User: What surface does this minibinder cover on its target, the 3-dehydroquinate dehydratase from Thalassospira?

Target sequence: MKFAFIPVQERGQVDRLLENVARRLIAEGANLAGVVQVNAEREGARHCDMLVQVLPNGAQFDISQKLGNESRGCRLDVAALEEAVAAVGVSLENRPDIDLLVINKFGKHEAQGRGFRDLIAQMLMRDVPVLLGVNPLNRAAFDAFSGGEATELAADEDSIYFWCNEYRLQAV

Starting binder: SIEELQAKILEDEEVREKMEEAAKKYIETGNMAAVLKSLDENLPLIKRVMKKVFGRDATEDDVFNLFLFTYKLAQQ

Predicted starting complex, target first:
Amino acid sequence: MKFAFIPVQERGQVDRLLENVARRLIAEGANLAGVVQVNAEREGARHCDMLVQVLPNGAQFDISQKLGNESRGCRLDVAALEEAVAAVGVSLENRPDIDLLVINKFGKHEAQGRGFRDLIAQMLMRDVPVLLGVNPLNRAAFDAFSGGEATELAADEDSIYFWCNEYRLQAV
Amino acid sequence: SIEELQAKILEDEEVREKMEEAAKKYIETGNMAAVLKSLDENLPLIKRVMKKVFGRDATEDDVFNLFLFTYKLAQQ
């Protein structure tokens, strides 16, 4: 099973690493699917804004609930997340040769059997490598889902990129 | 419909037992990796029955979708 995760230690760190690695692989001709989280480009945007972009060059979805200016809480907009899941599903139609699935994170929604959970499992069933971030709060649920068989990667762009390239070359 | 075909595949006792075992295990543990291993170990059996019902070669997506169908039935 070709499954790896990066433990999220700092807000935004893993999101940027995943975006950078995905862009490198796409530029090198890899057939990627999934989503990466991208930051809002506006100065002064809330740092918990959760914009996800469908890979390789698909639509963006804002999957955060807006909790008002006085709240520092960041909550998932479940309906928007499911729209992003559907968009990834559509993007997979007529694409038989996927080198890597990237999901920004395995979160509480996936732990509950929704969100990207079924897409992750489908791609693993097809022997497509899967890479995602895991927040410590969801680590136990992720370990149950993966059966402890996912590879932990350091939060380091070259380590992640090497893992992605090693499995991609082997699948060819 | 695809659901009618999936139900007909589950008339095969051996396939049904494998799918129900996987669904029960997932409900009890949340361990999808174990489910995927079980499906992979039984691919020849499952695909053989599916081909008879579909009239075409089954894909790994078809096998996983049969698991999802069985899992949803178990949650009723």

Advisor: It covers a mostly helical patch where the target's nonpolar A121, L124, M125 and F145 lie among charged residues, including R117, D118, R126, D127 and E149. All structures and binding outcomes here are computational predictions, and none has been measured. Each round is compared with the reference, the best design so far.

User: What do K37Y and L68M do to the starting binder?

Advisor: The pair is predicted to be beneficial and becomes the reference. On helix 3, Y37 trades lysine's salt bridge with target E149 for a hydrogen bond and packing. On helix 4, M68 rests against target D118 as leucine does, while binder D61 gains contact with target Q122. Neither mutation can be credited alone.

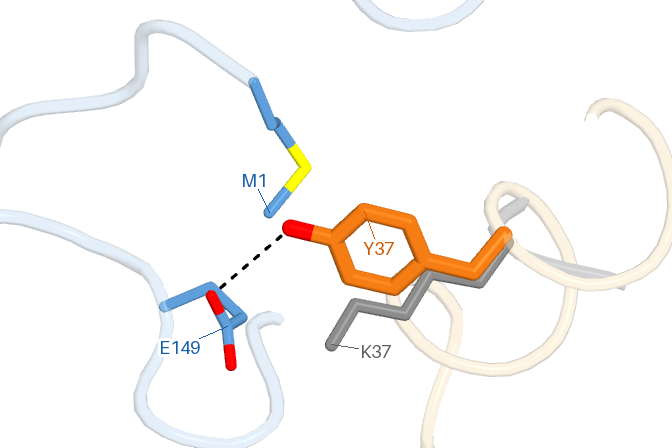
K37Y, with the old side chain gray, the new one orange, and target M1 and E149 blue. In every panel, a dashed line is a polar contact in that particular model; the text follows the consensus of the predictions, so the two can differ.

User: What about N31F with F64L?

Advisor: They are strongly disfavored, leaving no reliable binding pose. Loop residue N31 only grazes the target, whereas F64 on helix 4 lies against target A121 and Q122. Losing that ring may matter, as may crowding the loop.

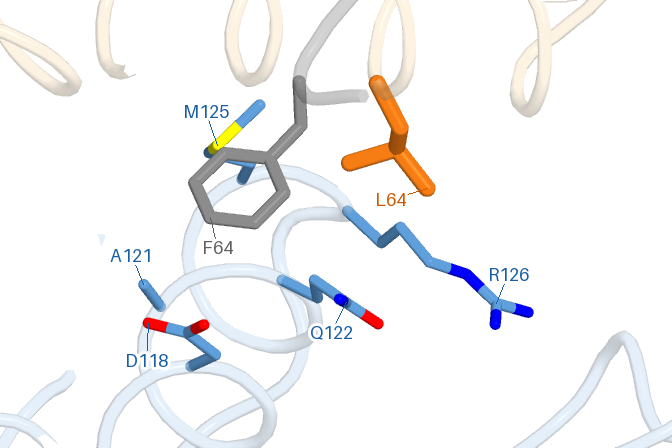
F64L beside target A121, Q122 and M125.

User: And changing back with M68L?

Advisor: That is expected to hurt greatly, and the binder's placement becomes uncertain. The contacts don't explain it, since both M68 and the starting L68 touch target D118.

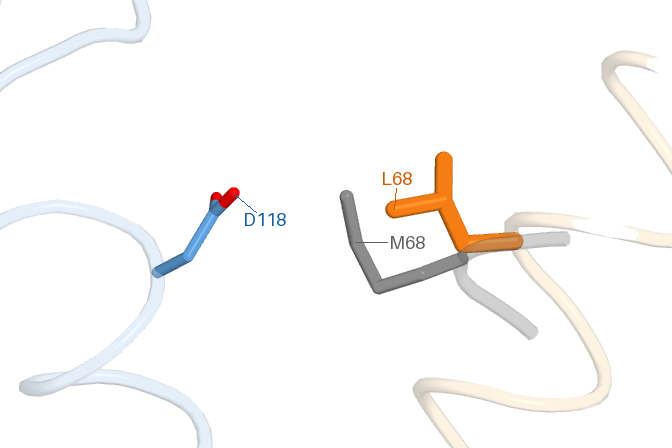
M68L laid onto the reference pose, near target D118.

User: How does E60M fare?

Advisor: The calculation disfavors it. E60 on helix 4 leans on target M125, and methionine reaches target R126 as well. The extra contact may not repay losing a negative charge near that arginine.

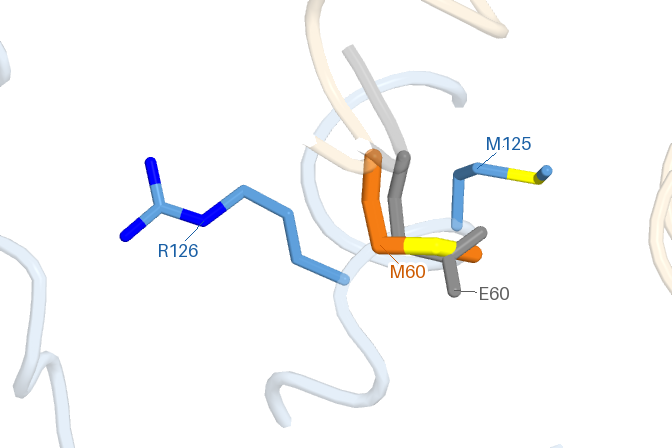
E60M with target M125 and R126.

User: What if M32L, A33S and K52E come together?

Advisor: They are predicted to be strongly deleterious, with no dependable pose. On helix 3, M32 fits against target A121 and F145, A33 meets target M1 and S146, and both form backbone hydrogen bonds to F145. Disturbing this close fit is a plausible cause, though K52, without steady target contact, could matter indirectly.

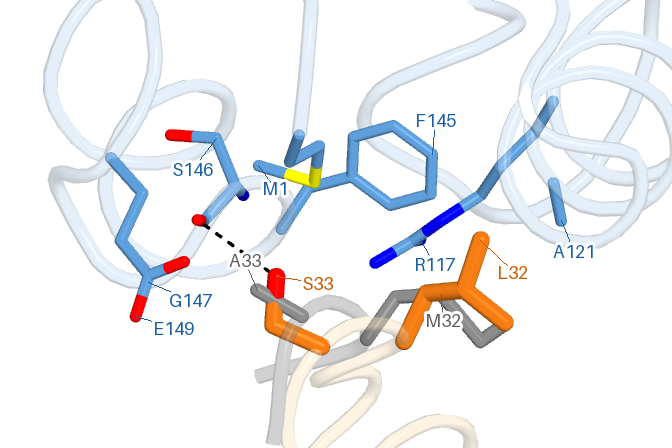
M32L and A33S near target M1, A121, F145 and S146.

User: And M32L with D61L?

Advisor: This pair is also expected to hurt badly, and no clear complex emerges. Branched leucine may fit poorly in methionine's place. At 61 on helix 4, it cannot supply aspartate's salt bridge to target R126 or hydrogen bond to target Q122.

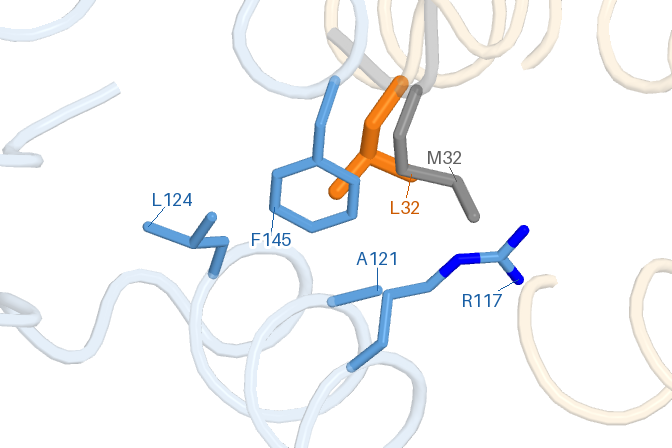
M32L beside target A121, L124 and F145.

User: What does L43M do?

Advisor: It is predicted to be deleterious. L43 on helix 3 only brushes target M125, while methionine packs against it, but binder E60 loses its own contact there. The new packing may simply displace the old.

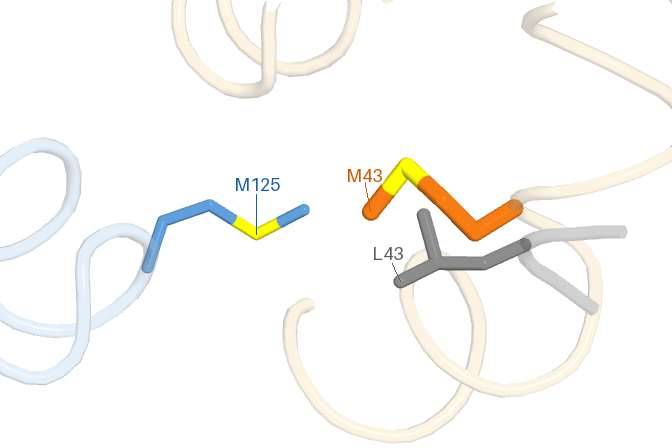
L43M next to target M125.

User: How about L43Y with E60D?

Advisor: The calculation strongly disfavors them and cannot place the binder reliably. Both positions border target M125, so a bulky tyrosine might crowd it, or the shorter aspartate might fail to reach it.

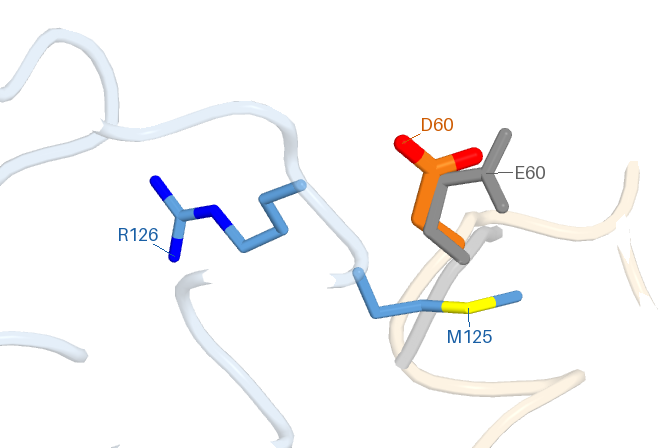
E60D with target M125 and R126.

User: And G30V with F64Y?

Advisor: These are expected to hurt severely, leaving the pose unresolved. G30 skims target A144 and F145, and valine might strain its loop. Tyrosine adds a hydroxyl that may not fit where F64 meets target A121 and Q122.

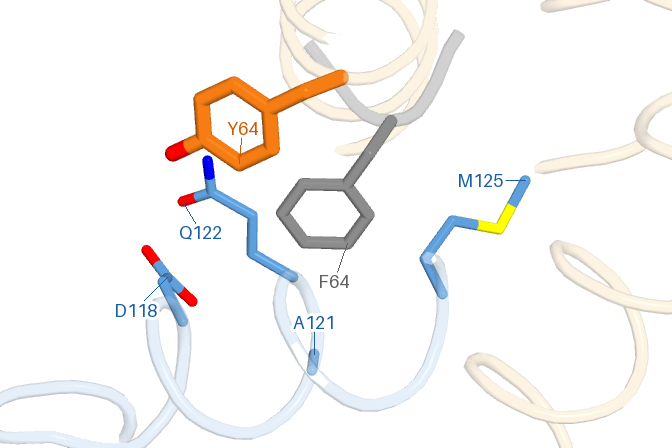
F64Y laid onto the reference pose, near target A121, Q122 and M125.

User: What happens with D40K?

Advisor: It is expected to help greatly and joins the reference. D40 on helix 3 has no steady target contact. Lysine forms a salt bridge with target D127, hydrogen-bonds to the backbone of target L124 and lies along target M125. Its long hydrocarbon stem and positive tip probably suit this boundary between nonpolar and acidic surface.

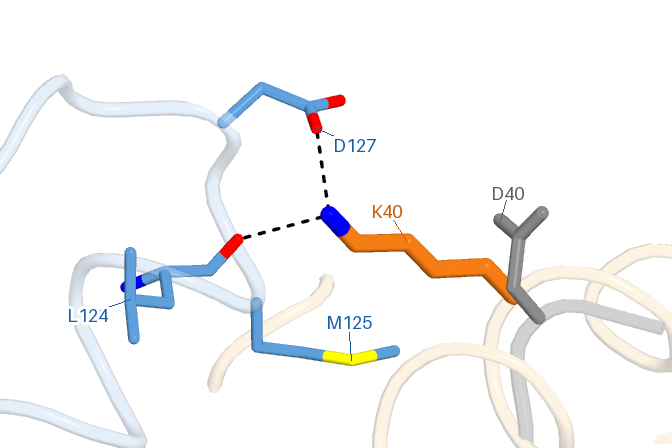
D40K with target L124, M125 and D127.

User: What about adding A33M, L39R and D61L?

Advisor: The set is strongly disfavored and yields no trustworthy pose. Methionine may overfill alanine's space, arginine puts charge where L39 on helix 3 touches target M125, and D61L removes the partner of target R126. Any of these could contribute.

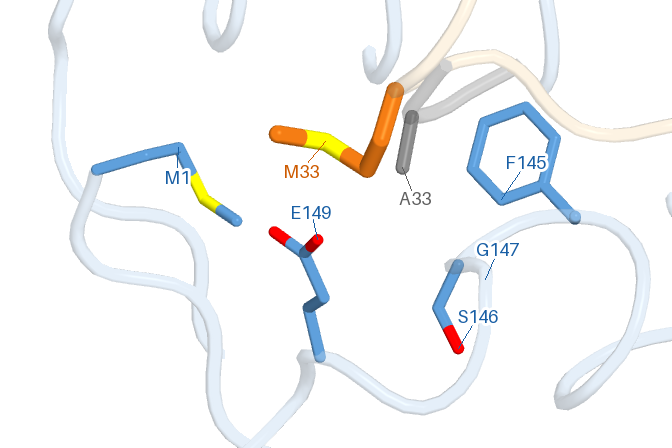
A33M among target M1, F145, S146 and E149.

User: And N31T, L36E and E60W?

Advisor: They are predicted to be highly deleterious, with the binding mode uncertain. L36 on helix 3 nestles among target M1, A121, L124 and M125, where burying a carboxylate is probably costly. The loop change and the large tryptophan may add to that.

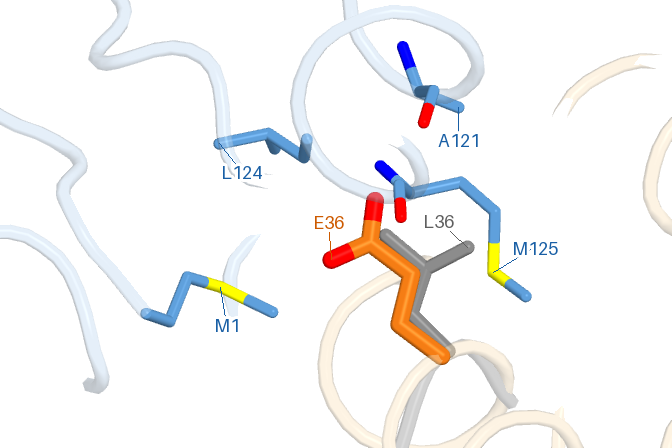
L36E laid onto the reference pose, among target M1, A121, L124 and M125.

User: How do K25I, G30E and M68L fare?

Advisor: The calculation favors them, and all three carry forward. Position 25 on helix 2 still has no steady target contact. E30 grazes target R117 in addition to A144 and F145, and L68 keeps the contact with target D118. Attraction between E30 and the arginine might help, but the contacts explain neither the gain nor why M68L is tolerated here.

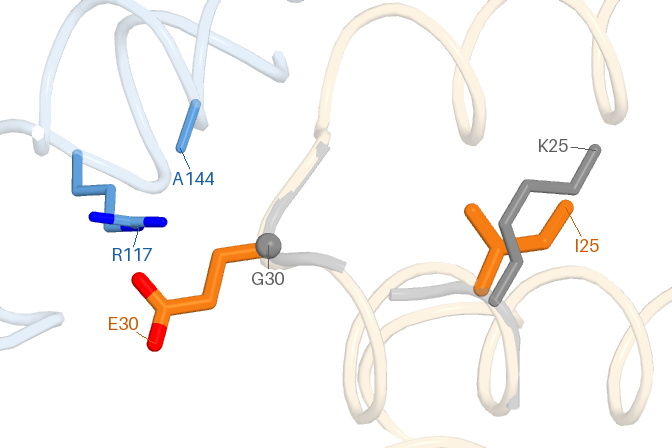
G30E and K25I, with target R117 and A144.

User: What do E30T, L36R and D61E do?

Advisor: Together they are expected to hurt greatly. T30 remains peripheral. R36 gives up packing with target A121 and L124 to engage target D127 and the L124 backbone, while binder K40 loses its bond to that backbone and bonds to that of target M125. E61 keeps the salt bridge to target R126 but loses target Q122, and binder A33 loses its backbone bond to target F145. The new polar contacts seem a poor exchange.

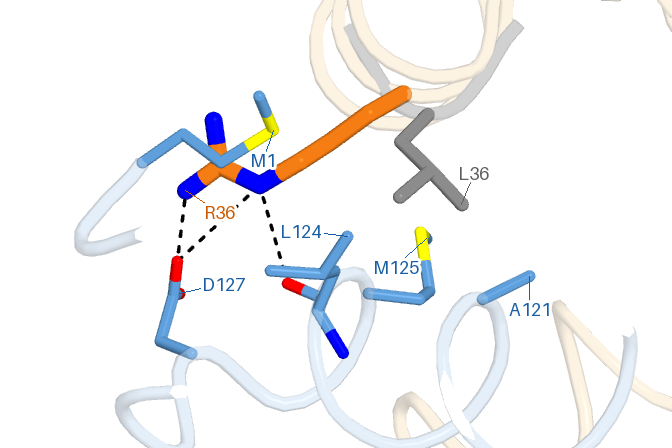
L36R near target A121, L124, M125 and D127.

User: And D61Y alone?

Advisor: It is predicted to be strongly deleterious. Tyrosine still touches target Q122 but loses the hydrogen bond to it and the salt bridge with target R126. This suggests that aspartate's polar interactions matter more here than added bulk.

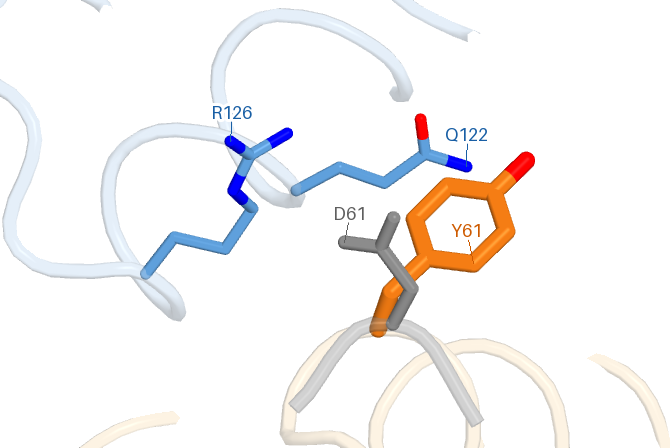
D61Y beside target Q122 and R126.

User: What about E60N with L68M?

Advisor: This round is predicted to be neutral, so the reference stays. N60 keeps its packing against target M125 and adds a hydrogen bond to that residue's backbone. M68 still meets target D118, and binder D61 gains packing with target R126. The extra contacts bring no evident benefit.

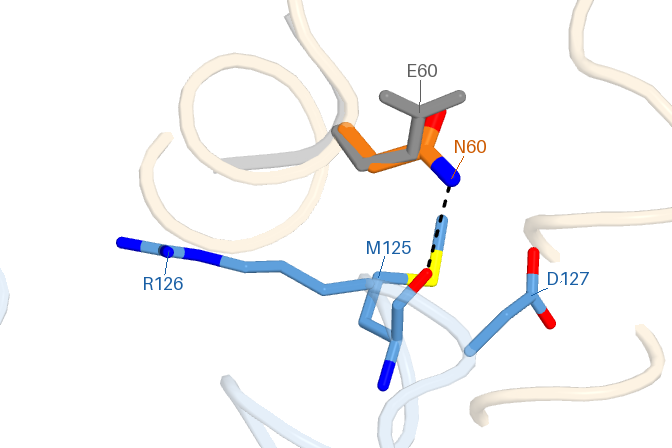
E60N with target M125, R126 and D127.

User: And L36F with L39A?

Advisor: The pair is heavily disfavored, with no convincing pose. Phenylalanine may be too large for L36's niche, while alanine probably falls short of target M125, which L39 reaches.

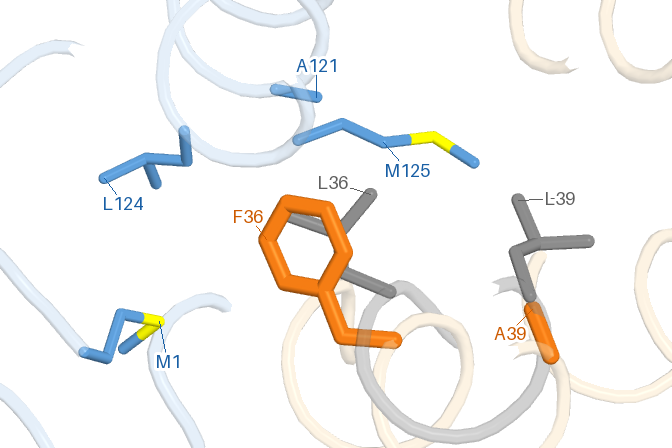
L36F and L39A near target M1, A121, L124 and M125.

User: Which design is best overall, and what does this target want?

Advisor: The best carries K25I, G30E, K37Y and D40K, with position 68 back at leucine. It is strongly favored over the start, and its interface is predicted with confidence.

Final binder: SIEELQAKILEDEEVREKMEEAAKIYIETENMAAVLYSLKENLPLIKRVMKKVFGRDATEDDVFNLFLFTYKLAQQ

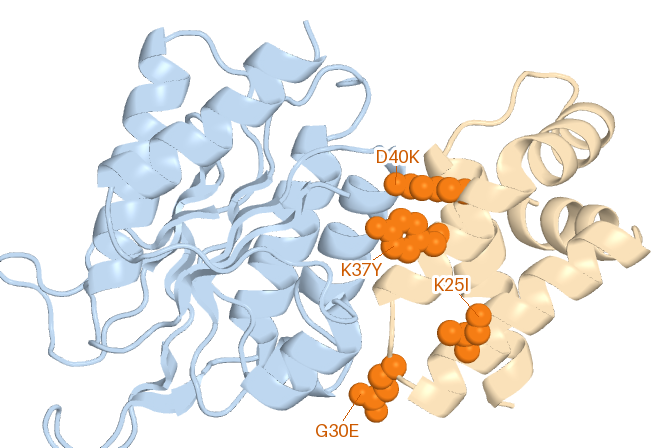
The final complex, with the target pale blue, the binder pale orange and side chains that differ from the start as orange spheres.

The predictions favor a nonpolar center, with binder M32, L36, L39, L43, V63 and F64 covering target A121, L124, M125 and F145. A small A33 sits alongside, its backbone and that of M32 bonded to target F145.

Around this center they favor matched polar partners. The clearest cases, each supported by a single mutation, are lysine at 40 for target D127 and aspartate at 61 for target Q122 and R126. Binder Y26 and Y37 add hydrogen bonds to target R117 and E149, respectively.

They disfavor tyrosine at 61 and methionine at 43 or 60. Designs that put charge at 36 or 39, or reshape 32, 33, 36 or 64, also fare poorly, though that evidence comes from combined mutations. The preference at 68 appears to depend on the rest of the sequence, and more contact alone does not ensure better predicted binding.